# Substitutions in a minibinder against a type III restriction endonuclease

The target was a type III restriction endonuclease, possibly one domain of it: MKFPDNIPLFGDPSYRGKCPLESVEQMSLVNQIRRVYPDTFGKIVFHPRNEGLVSKGQFSSMAKHKAEGMTKGAPDCIVPGNPAFLCEIKRANPQLSKWQDGQIEYLEAAQNAGAFVCVALGAKAAWEAFQTYVEKYYGNS

The starting design was a minibinder of 75 residues: DAKEKAEKIFYDLSAKLKDKVEKEKKKGKEGGMSDSEFIYKTPEGKKLFEEFVKELHEAFAKLFDDFMKEKKKKQ

Predicted structure:
Amino acid sequence: MKFPDNIPLFGDPSYRGKCPLESVEQMSLVNQIRRVYPDTFGKIVFHPRNEGLVSKGQFSSMAKHKAEGMTKGAPDCIVPGNPAFLCEIKRANPQLSKWQDGQIEYLEAAQNAGAFVCVALGAKAAWEAFQTYVEKYYGNS
Amino acid sequence: DAKEKAEKIFYDLSAKLKDKVEKEKKKGKEGGMSDSEFIYKTPEGKKLFEEFVKELHEAFAKLFDDFMKEKKKKQ
């Protein structure tokens, strides 16, 4: 798996051992943000890929359906801060992951717009990325 | 809630981008090209995508500022 040179990478790209599924790692990060920052970042963090399975009546269903092809490259974890945090989470063993169309381009465009972007190999790496983001923009929060 | 507002912004702006992409593909004889190919591989599509991302992050920043102000009111 090749990584873009201009996007921060967290984790060990040489790791080849067993690791959780990407979906488990994504949930781990979101849950940790909610647990550690329950009154701030934890109330606003979202995951665009799995949040759509929750029935919210029909308030977002039309927009979600129309947007489907446009959100395919969106990162797994978004914290809508100032700046935003966008994290694409891959398996801790990157041989078990692949790039999907638009994932790199989405991160690059977000970075150019001023967001903190990263690729993280597993939830531990993703948490390190989020802590880096919080320290950089919010200090000792 | 702030999460639901963030999700609405994300999906509403993504849908707005879809509308712009459809219009632009029609003008440029690129109607057979997938949306992903258009927005990531053509100059016209990349411009629309970059405008979308900028608008999204401006909206996120405003939402966050409003959210933090509301928390201060409760204390």
């Amino acid at each position: 798996m090749k990584f873009p040179d201009n996007i921060p990478l967290f984790g060990d790209p040489s790791y080849r051992g067993k690791c959780p599924l990407e979906s488990v790692e994504q949930m781990s990060l979101v849950n940790q943000i909610r647990r550690v920052y329950p009154d701030t970042f934890g109330k606003i963090v979202f995951h665009p890929r799995n949040e759509g399975l929750v029935s919210k009546g029909q308030f977002s269903s039309m927009a979600k359906h129309k947007a489907e092809g446009m959100t395919k490259g969106a990162p797994d974890c978004i914290v809508p801060g100032n700046p935003a945090f966008l994290c694409e989470i891959k398996r801790a063993n990157p041989q078990l992951s692949k790039w999907q169309d638009g994932q790199i381009e989405y991160l690059e465009a977000a970075q150019n717009a001023g967001a903190f972007v990263c690729v993280a190999l597993g939830a531990k790496a993703a948490w390190e990325a989020f802590q880096t983001y919080v320290e950089k923009y919010y200090g000792n929060s | 809630d702030a999460k639901e507002k963030a999700e609405k912004i994300f999906y509403d702006l993504s849908a707005k981008l879809k509308d712009k992409v459809e219009k632009e593909k029609k003008k440029g004889k690129e109607g057979g090209m997938s949306d992903s190919e258009f927005i990531y591989k053509t100059p016209e599509g990349k411009k629309l995508f970059e405008e979308f991302v900028k608008e999204l992050h401006e909206a996120f920043a405003k939402l966050f500022d409003d959210f933090m102000k509301e928390k201060k009111k409760k204390q």

Three binder helices met the site. Helix 1 ran across target F46, P48 and T71 toward K66, while helix 2 lay against target M70, G102 and E105. Helix 3 stretched from target Y106 and A109, over the loop around P80, to T40 and I44.

Every structure and outcome here came from computational prediction, and none was confirmed by experiment. Each mutant was compared with the baseline, the best design up to that point.

1. H57N/L63F changed two residues in helix 3. H57 had rested against target L86, A110 and A115, and L63 against target I44. The mutant was predicted to bind far better and became the baseline. N57 formed hydrogen bonds to the backbone of target A84 and A113, while F63 reached both I44 and P80 of the target. A compact amide suits exposed loop backbone, and a phenyl ring can span two nonpolar side chains, so either substitution or both may have supplied the gain.

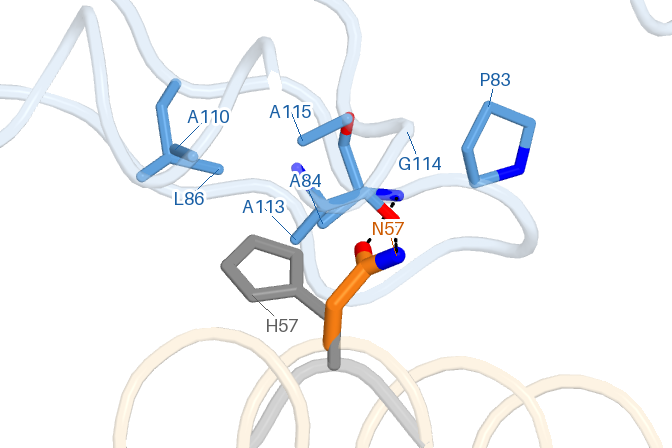
H57N near target A84, A113 and A115, with the old side chain in gray, the new one in orange and target residues in blue. Each close-up shows one of several predicted models, with close polar atoms joined by dashes; the discussion ignores those that don't recur across predictions.

2. N57W/F67I replaced that asparagine and a helix 3 ring that lay on target T40, K43 and I44. The pair was computed to be strongly unfavorable. W57 touched more of the target but traded the two hydrogen bonds for one to the backbone of target A110, and I67 found no lasting contact. The indole may have been too bulky for the loop, and the isoleucine too short to reach the target.

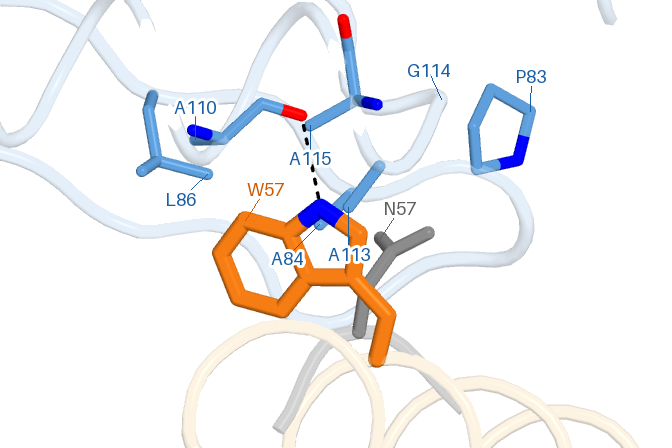
N57W among target A84, L86, A110, A113 and A115.

3. S14T/K18V/A61R altered helices 1 and 3. S14 had grazed target A67, M70 and T71, K18 had leaned on target M70, and A61 on target N82. This mutant underperformed in silico. All three new side chains made contact, and R61 added a hydrogen bond to target N82, although binder F60 left target A84. The contacts offered little explanation, but threonine and valine branch close to the backbone and may have destabilized helix 1.

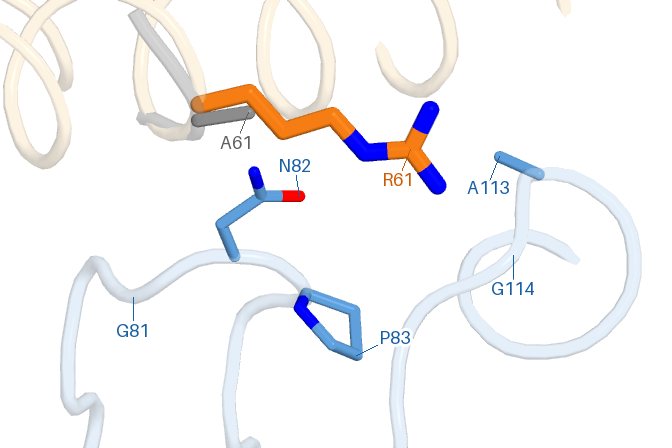
A61R beside target G81, N82 and P83.

4. E4Q/F10W lay in helix 1, where E4 had brushed target K56 and F10 had sat among target F46, P48, T71 and I78. The result was inferior by the score. Q4 had no steady partner, while W10 kept the old contacts and added target A74 and Y106. However, binder K8, Y11 and F60 each lost a contact, suggesting that the larger ring shifted the surrounding interface.

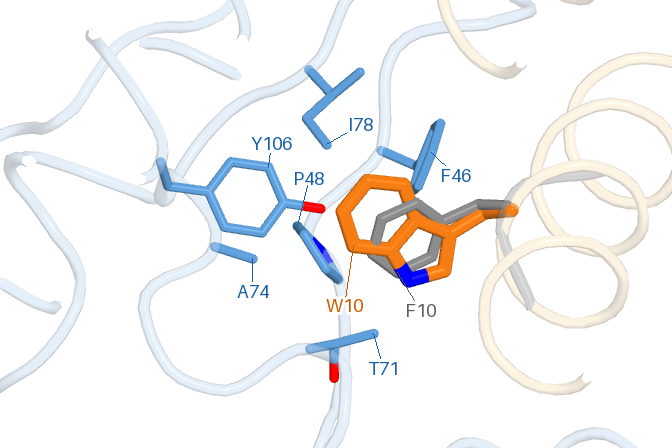
F10W among target F46, P48, T71, A74, I78 and Y106.

5. F10V/F49Y changed the same helix 1 ring and a helix 3 ring that touched target Y106 and A109. Predicted binding was far worse. V10 retained only target F46, and Y49 only target Y106, while binder K3 and N57 each lost a hydrogen bond. Valine probably left a hydrophobic hollow underfilled, though the added hydroxyl at position 49 could also have been costly.

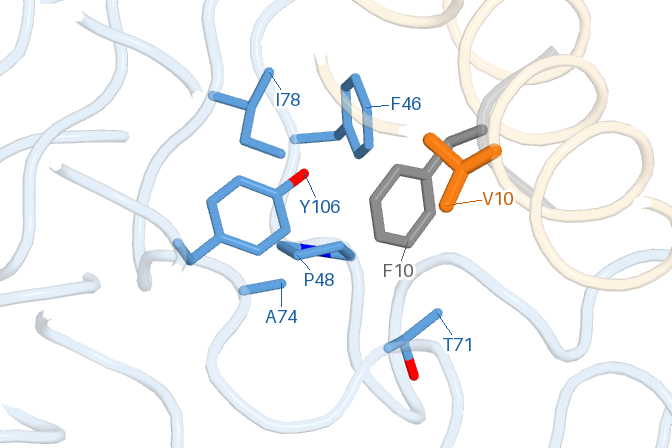
F10V with target F46, P48, T71 and I78.

6. A6K/D19E/F60S involved two nonpolar residues and a charged one. A6 had touched target F46 and P80, F60 had covered those and target I78 and A84, and D19 had formed a salt bridge with target K66. The combination was predicted to be very harmful. K6 and S60 both made hydrogen bonds to the target backbone, but S60 covered little of the patch and E19 lost the salt bridge. New polar bonds apparently could not repay those losses.

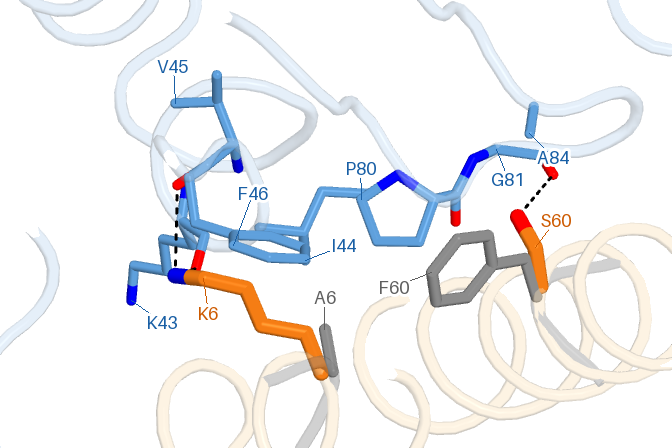
A6K and F60S near target K43, V45, F46, P80 and G81.

7. K18R/V21L/A61T replaced K18, which lay on target M70, its helix 1 neighbor V21, which only skimmed that methionine, and A61 beside target N82. The mutant underperformed badly in silico. R18 moved to target K66, L21 settled on target M70, and T61 stayed by target N82, to which binder D65 lost its hydrogen bond. Crowding by the larger side chains was possible, but these modest shifts did not explain so large a drop.

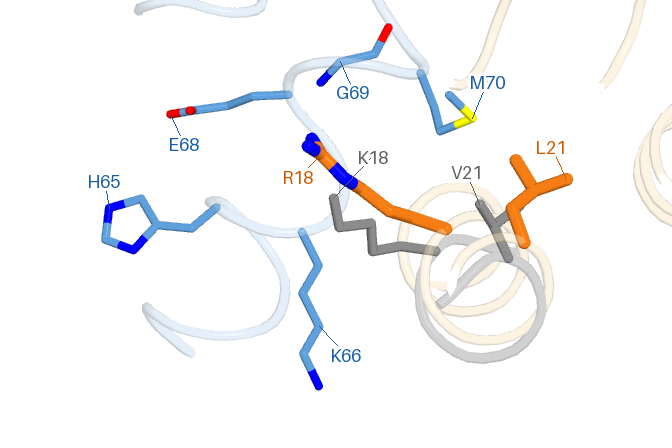
K18R and V21L near target K66 and M70.

8. E4S/F63R/M68Y changed the lightly engaged E4 and two helix 3 residues. F63 had bridged target I44 and P80, and M68 had touched target T40. It was far inferior by the score. Neither S4 nor R63 held a stable contact, and Y68 turned to target Y138. Placing a charge where a ring had covered nonpolar surface was a likely cost, though it was not tested alone.

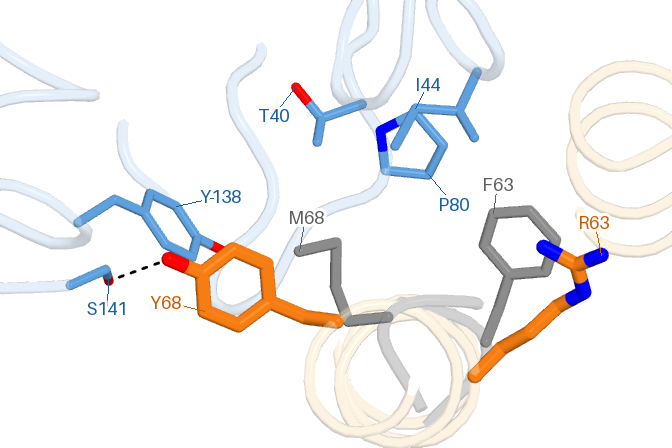
M68Y and F63R with target T40, I44, P80 and Y138.

9. Y40F/V53L removed a hydroxyl from the helix 2 ring on target G102 and E105, and lengthened the helix 3 side chain on target A109 and A110. The pair was computed to be neutral and was not kept. F40 held the same contacts, and L53 additionally reached target Y106. Unless opposing effects canceled, the hydroxyl was dispensable and there was room for leucine.

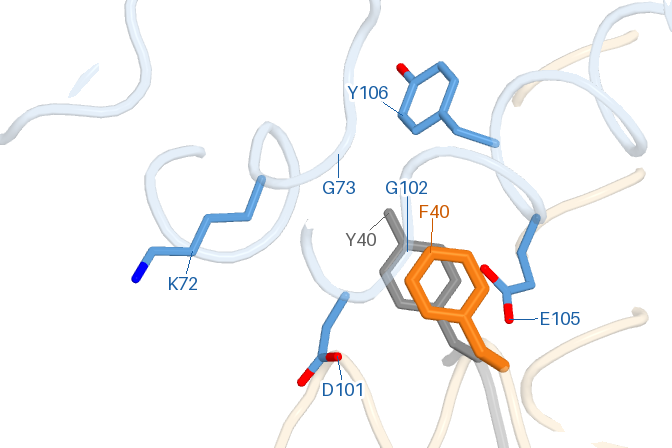
Y40F beside target K72, G102 and E105.

10. E4D/F49Y shortened the acid near target K56 and again added a hydroxyl to the ring on target Y106 and A109. The mutant was predicted to bind far worse. D4 made no steady contact, and Y49 exchanged target A109 for E105. Both mutants carrying Y49 had lost the alanine contact and fared very poorly, which suggested that this spot preferred a wholly nonpolar ring, although neither isolated the substitution.

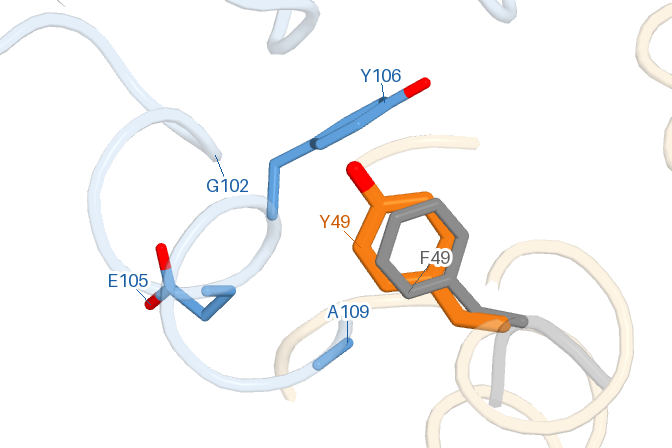
F49Y against target E105, Y106 and A109.

11. K8G/D19Y/F64H replaced K8 on target F59, D19 opposite target K66, and F64, which nestled among target F41, I44, G81, N82 and Y138. The set was computed to be unfavorable. G8 and Y19 lost touch with the target, and H64 kept only target G81 and Y138. A more polar ring, a missing salt bridge and a flexible glycine within helix 1 could each have contributed.

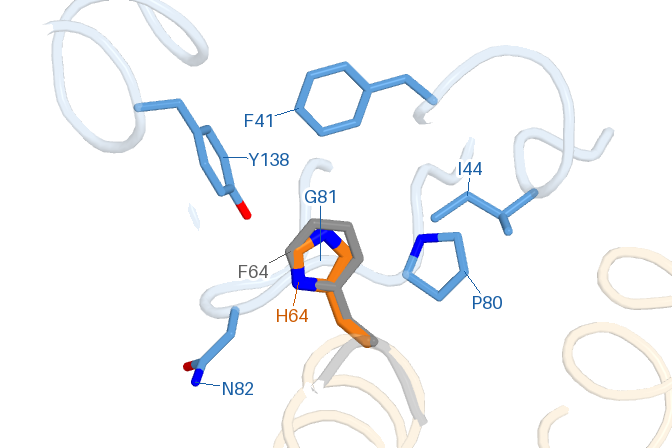
F64H among target F41, I44, G81, N82 and Y138.

12. A6I/Y11E/A61N changed A6 on target F46 and P80, A61 on target N82, and Y11, which lay against target K64 and T71 and hydrogen-bonded to the backbone of target R49. The predicted harm was large. E11 had no lasting contact, I6 added target I44, and N61 kept its neighbor. Binder K3 lost its hold on target K43 and F46, as it had with A6K, so bulk at position 6 may have pushed helix 1 away, compounding the loss of the tyrosine.

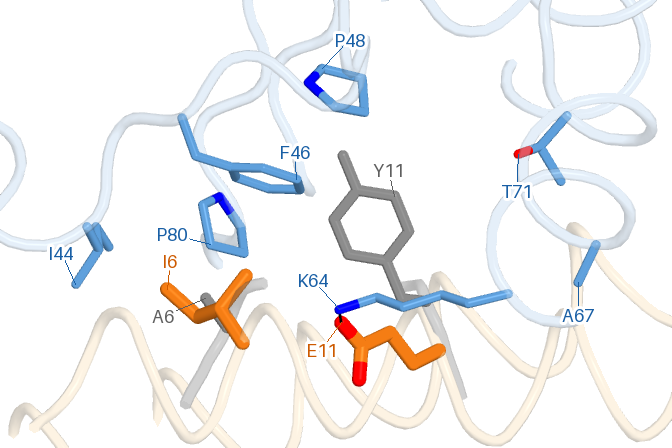
Y11E and A6I with target I44, F46, K64, T71 and P80.

13. Y11F/F64V removed the hydroxyl from the tyrosine bonded to target R49 and shrank the residue next to target F41, I44 and Y138. Modeled binding was worse. F11 lay against target P48, A63, K64 and T71 without the hydrogen bond, and V64 reached only target G81 and N82. The missing bond, the reduced hydrophobic cover or both probably accounted for the decline.

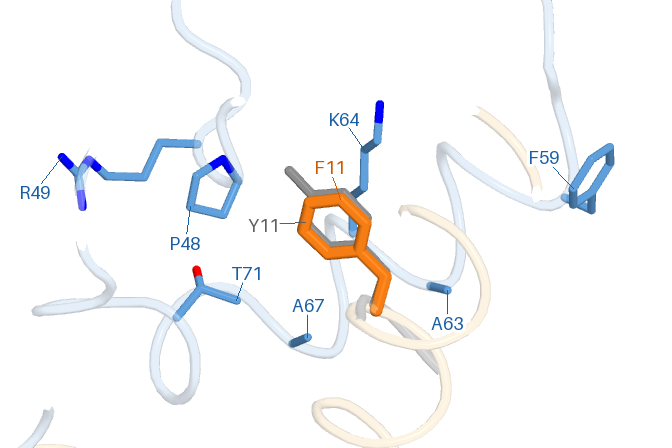
Y11F near target P48, R49, A63, K64 and T71.

14. V53I/N57H/F63L enlarged the valine on target A109 and A110 and restored two starting residues. N57 had bonded to target A84 and A113, and F63 had spanned target I44 and P80. The mutant underperformed the baseline in silico. I53 added target Y106 and H57 kept both backbone bonds, so those bonds alone did not set asparagine apart. L63 lost target P80, while binder F64 and F67 lost target I44, pointing to looser packing along helix 3 as a possible cause.

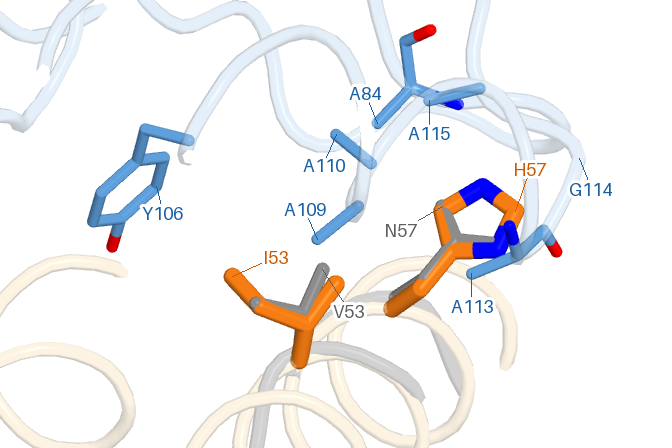
N57H and V53I with target A84, Y106, A109, A110 and A113.

15. E50Q/V53L/K71L lay along helix 3. E50 had lacked a steady partner, V53 had touched target A109 and A110, and K71 had rested on target D39 and T40, bonding to the former's backbone. This mutant was superior by the score and became the baseline. Q50 hydrogen-bonded to the backbone of target A109, L53 reached target Y106, and L71 made only glancing contact. Since V53L had been neutral alongside Y40F, the new amide bond was a plausible source of the gain, though not an isolated one.

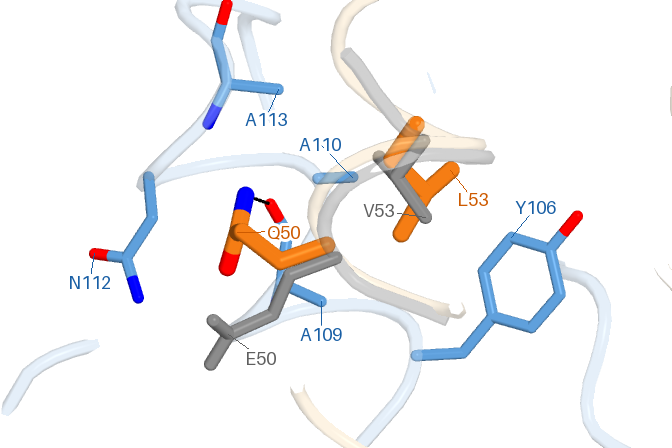
V53L and E50Q beside target Y106, A109 and A110.

16. S36N/A61G changed a helix 2 serine that skimmed target G69 and K72, and the alanine on target N82. The pair was predicted to be harmless but no help, and the baseline stood. N36 bonded to the backbone of target G69, while G61 scarcely met the target. A hydrogen bond at the rim competes with water and may have been worth little, or the glycine may have offset it.

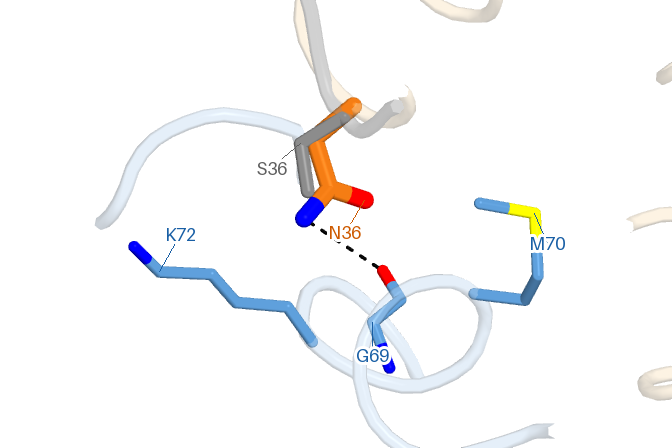
S36N near target G69, M70 and K72.

17. E7Q/A61G neutralized a helix 1 acid resting on target F46 and again removed the methyl group beside target N82. Predicted binding was about the same, and neither substitution was kept. Q7 still lay on target F46, and G61 only brushed the loop. The contact at position 7 probably depended on the side chain's carbon stem more than its charge.

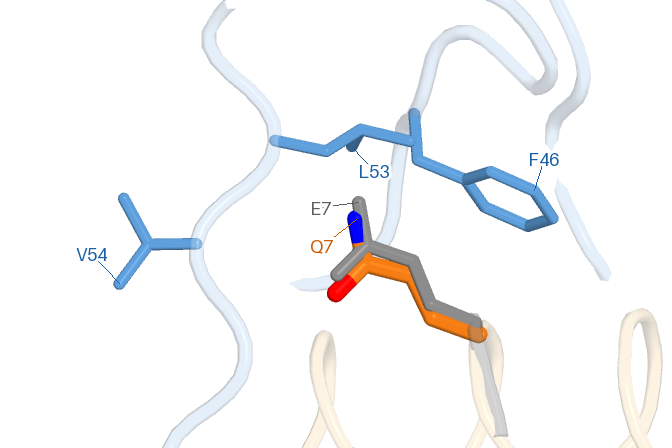
E7Q with the target's F46, L53 and V54.

The best design carried E50Q/V53L/H57N/L63F/K71L from mutants 1 and 15. It was predicted to bind far better than the start, with a confidently modeled interface.

Its sequence was: DAKEKAEKIFYDLSAKLKDKVEKEKKKGKEGGMSDSEFIYKTPEGKKLFQEFLKELNEAFAKFFDDFMKELKKKQ

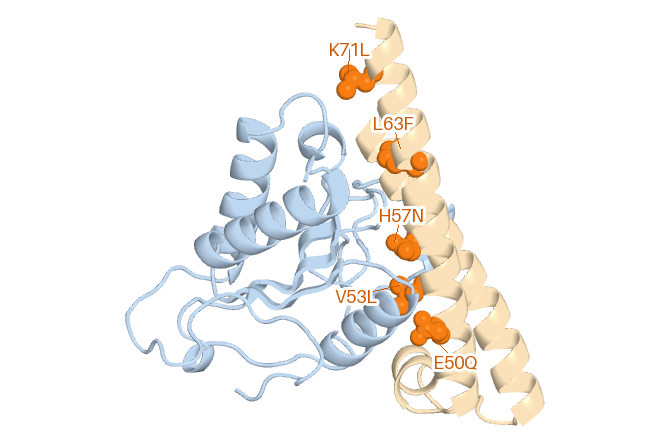
The final complex, with the target in pale blue, the binder in pale orange and side chains that differ from the start as orange spheres.

Although substitutions were always tested in groups, the predictions broadly favored aromatic cover for this target's nonpolar surface. Binder F10 and F60 served the patch at target F46 and I78, binder F63, F64 and F67 surrounded target I44, and binder F49 and an aliphatic residue at 53 met target Y106 and A109. Favored designs also had neutral polar side chains reaching the target backbone, namely binder Y11, N57 and Q50, and they kept binder D19 paired with target K66 and a small alanine at binder position 6.

The predictions tolerated conservative changes at binder positions 7, 36 and 40, and glycine at 61. They disfavored mutants that shrank the central rings or made them polar, placed tryptophan at 10 or 57 or tyrosine at 49, or enlarged the alanines at 6 or 61, even when the new side chains added contacts.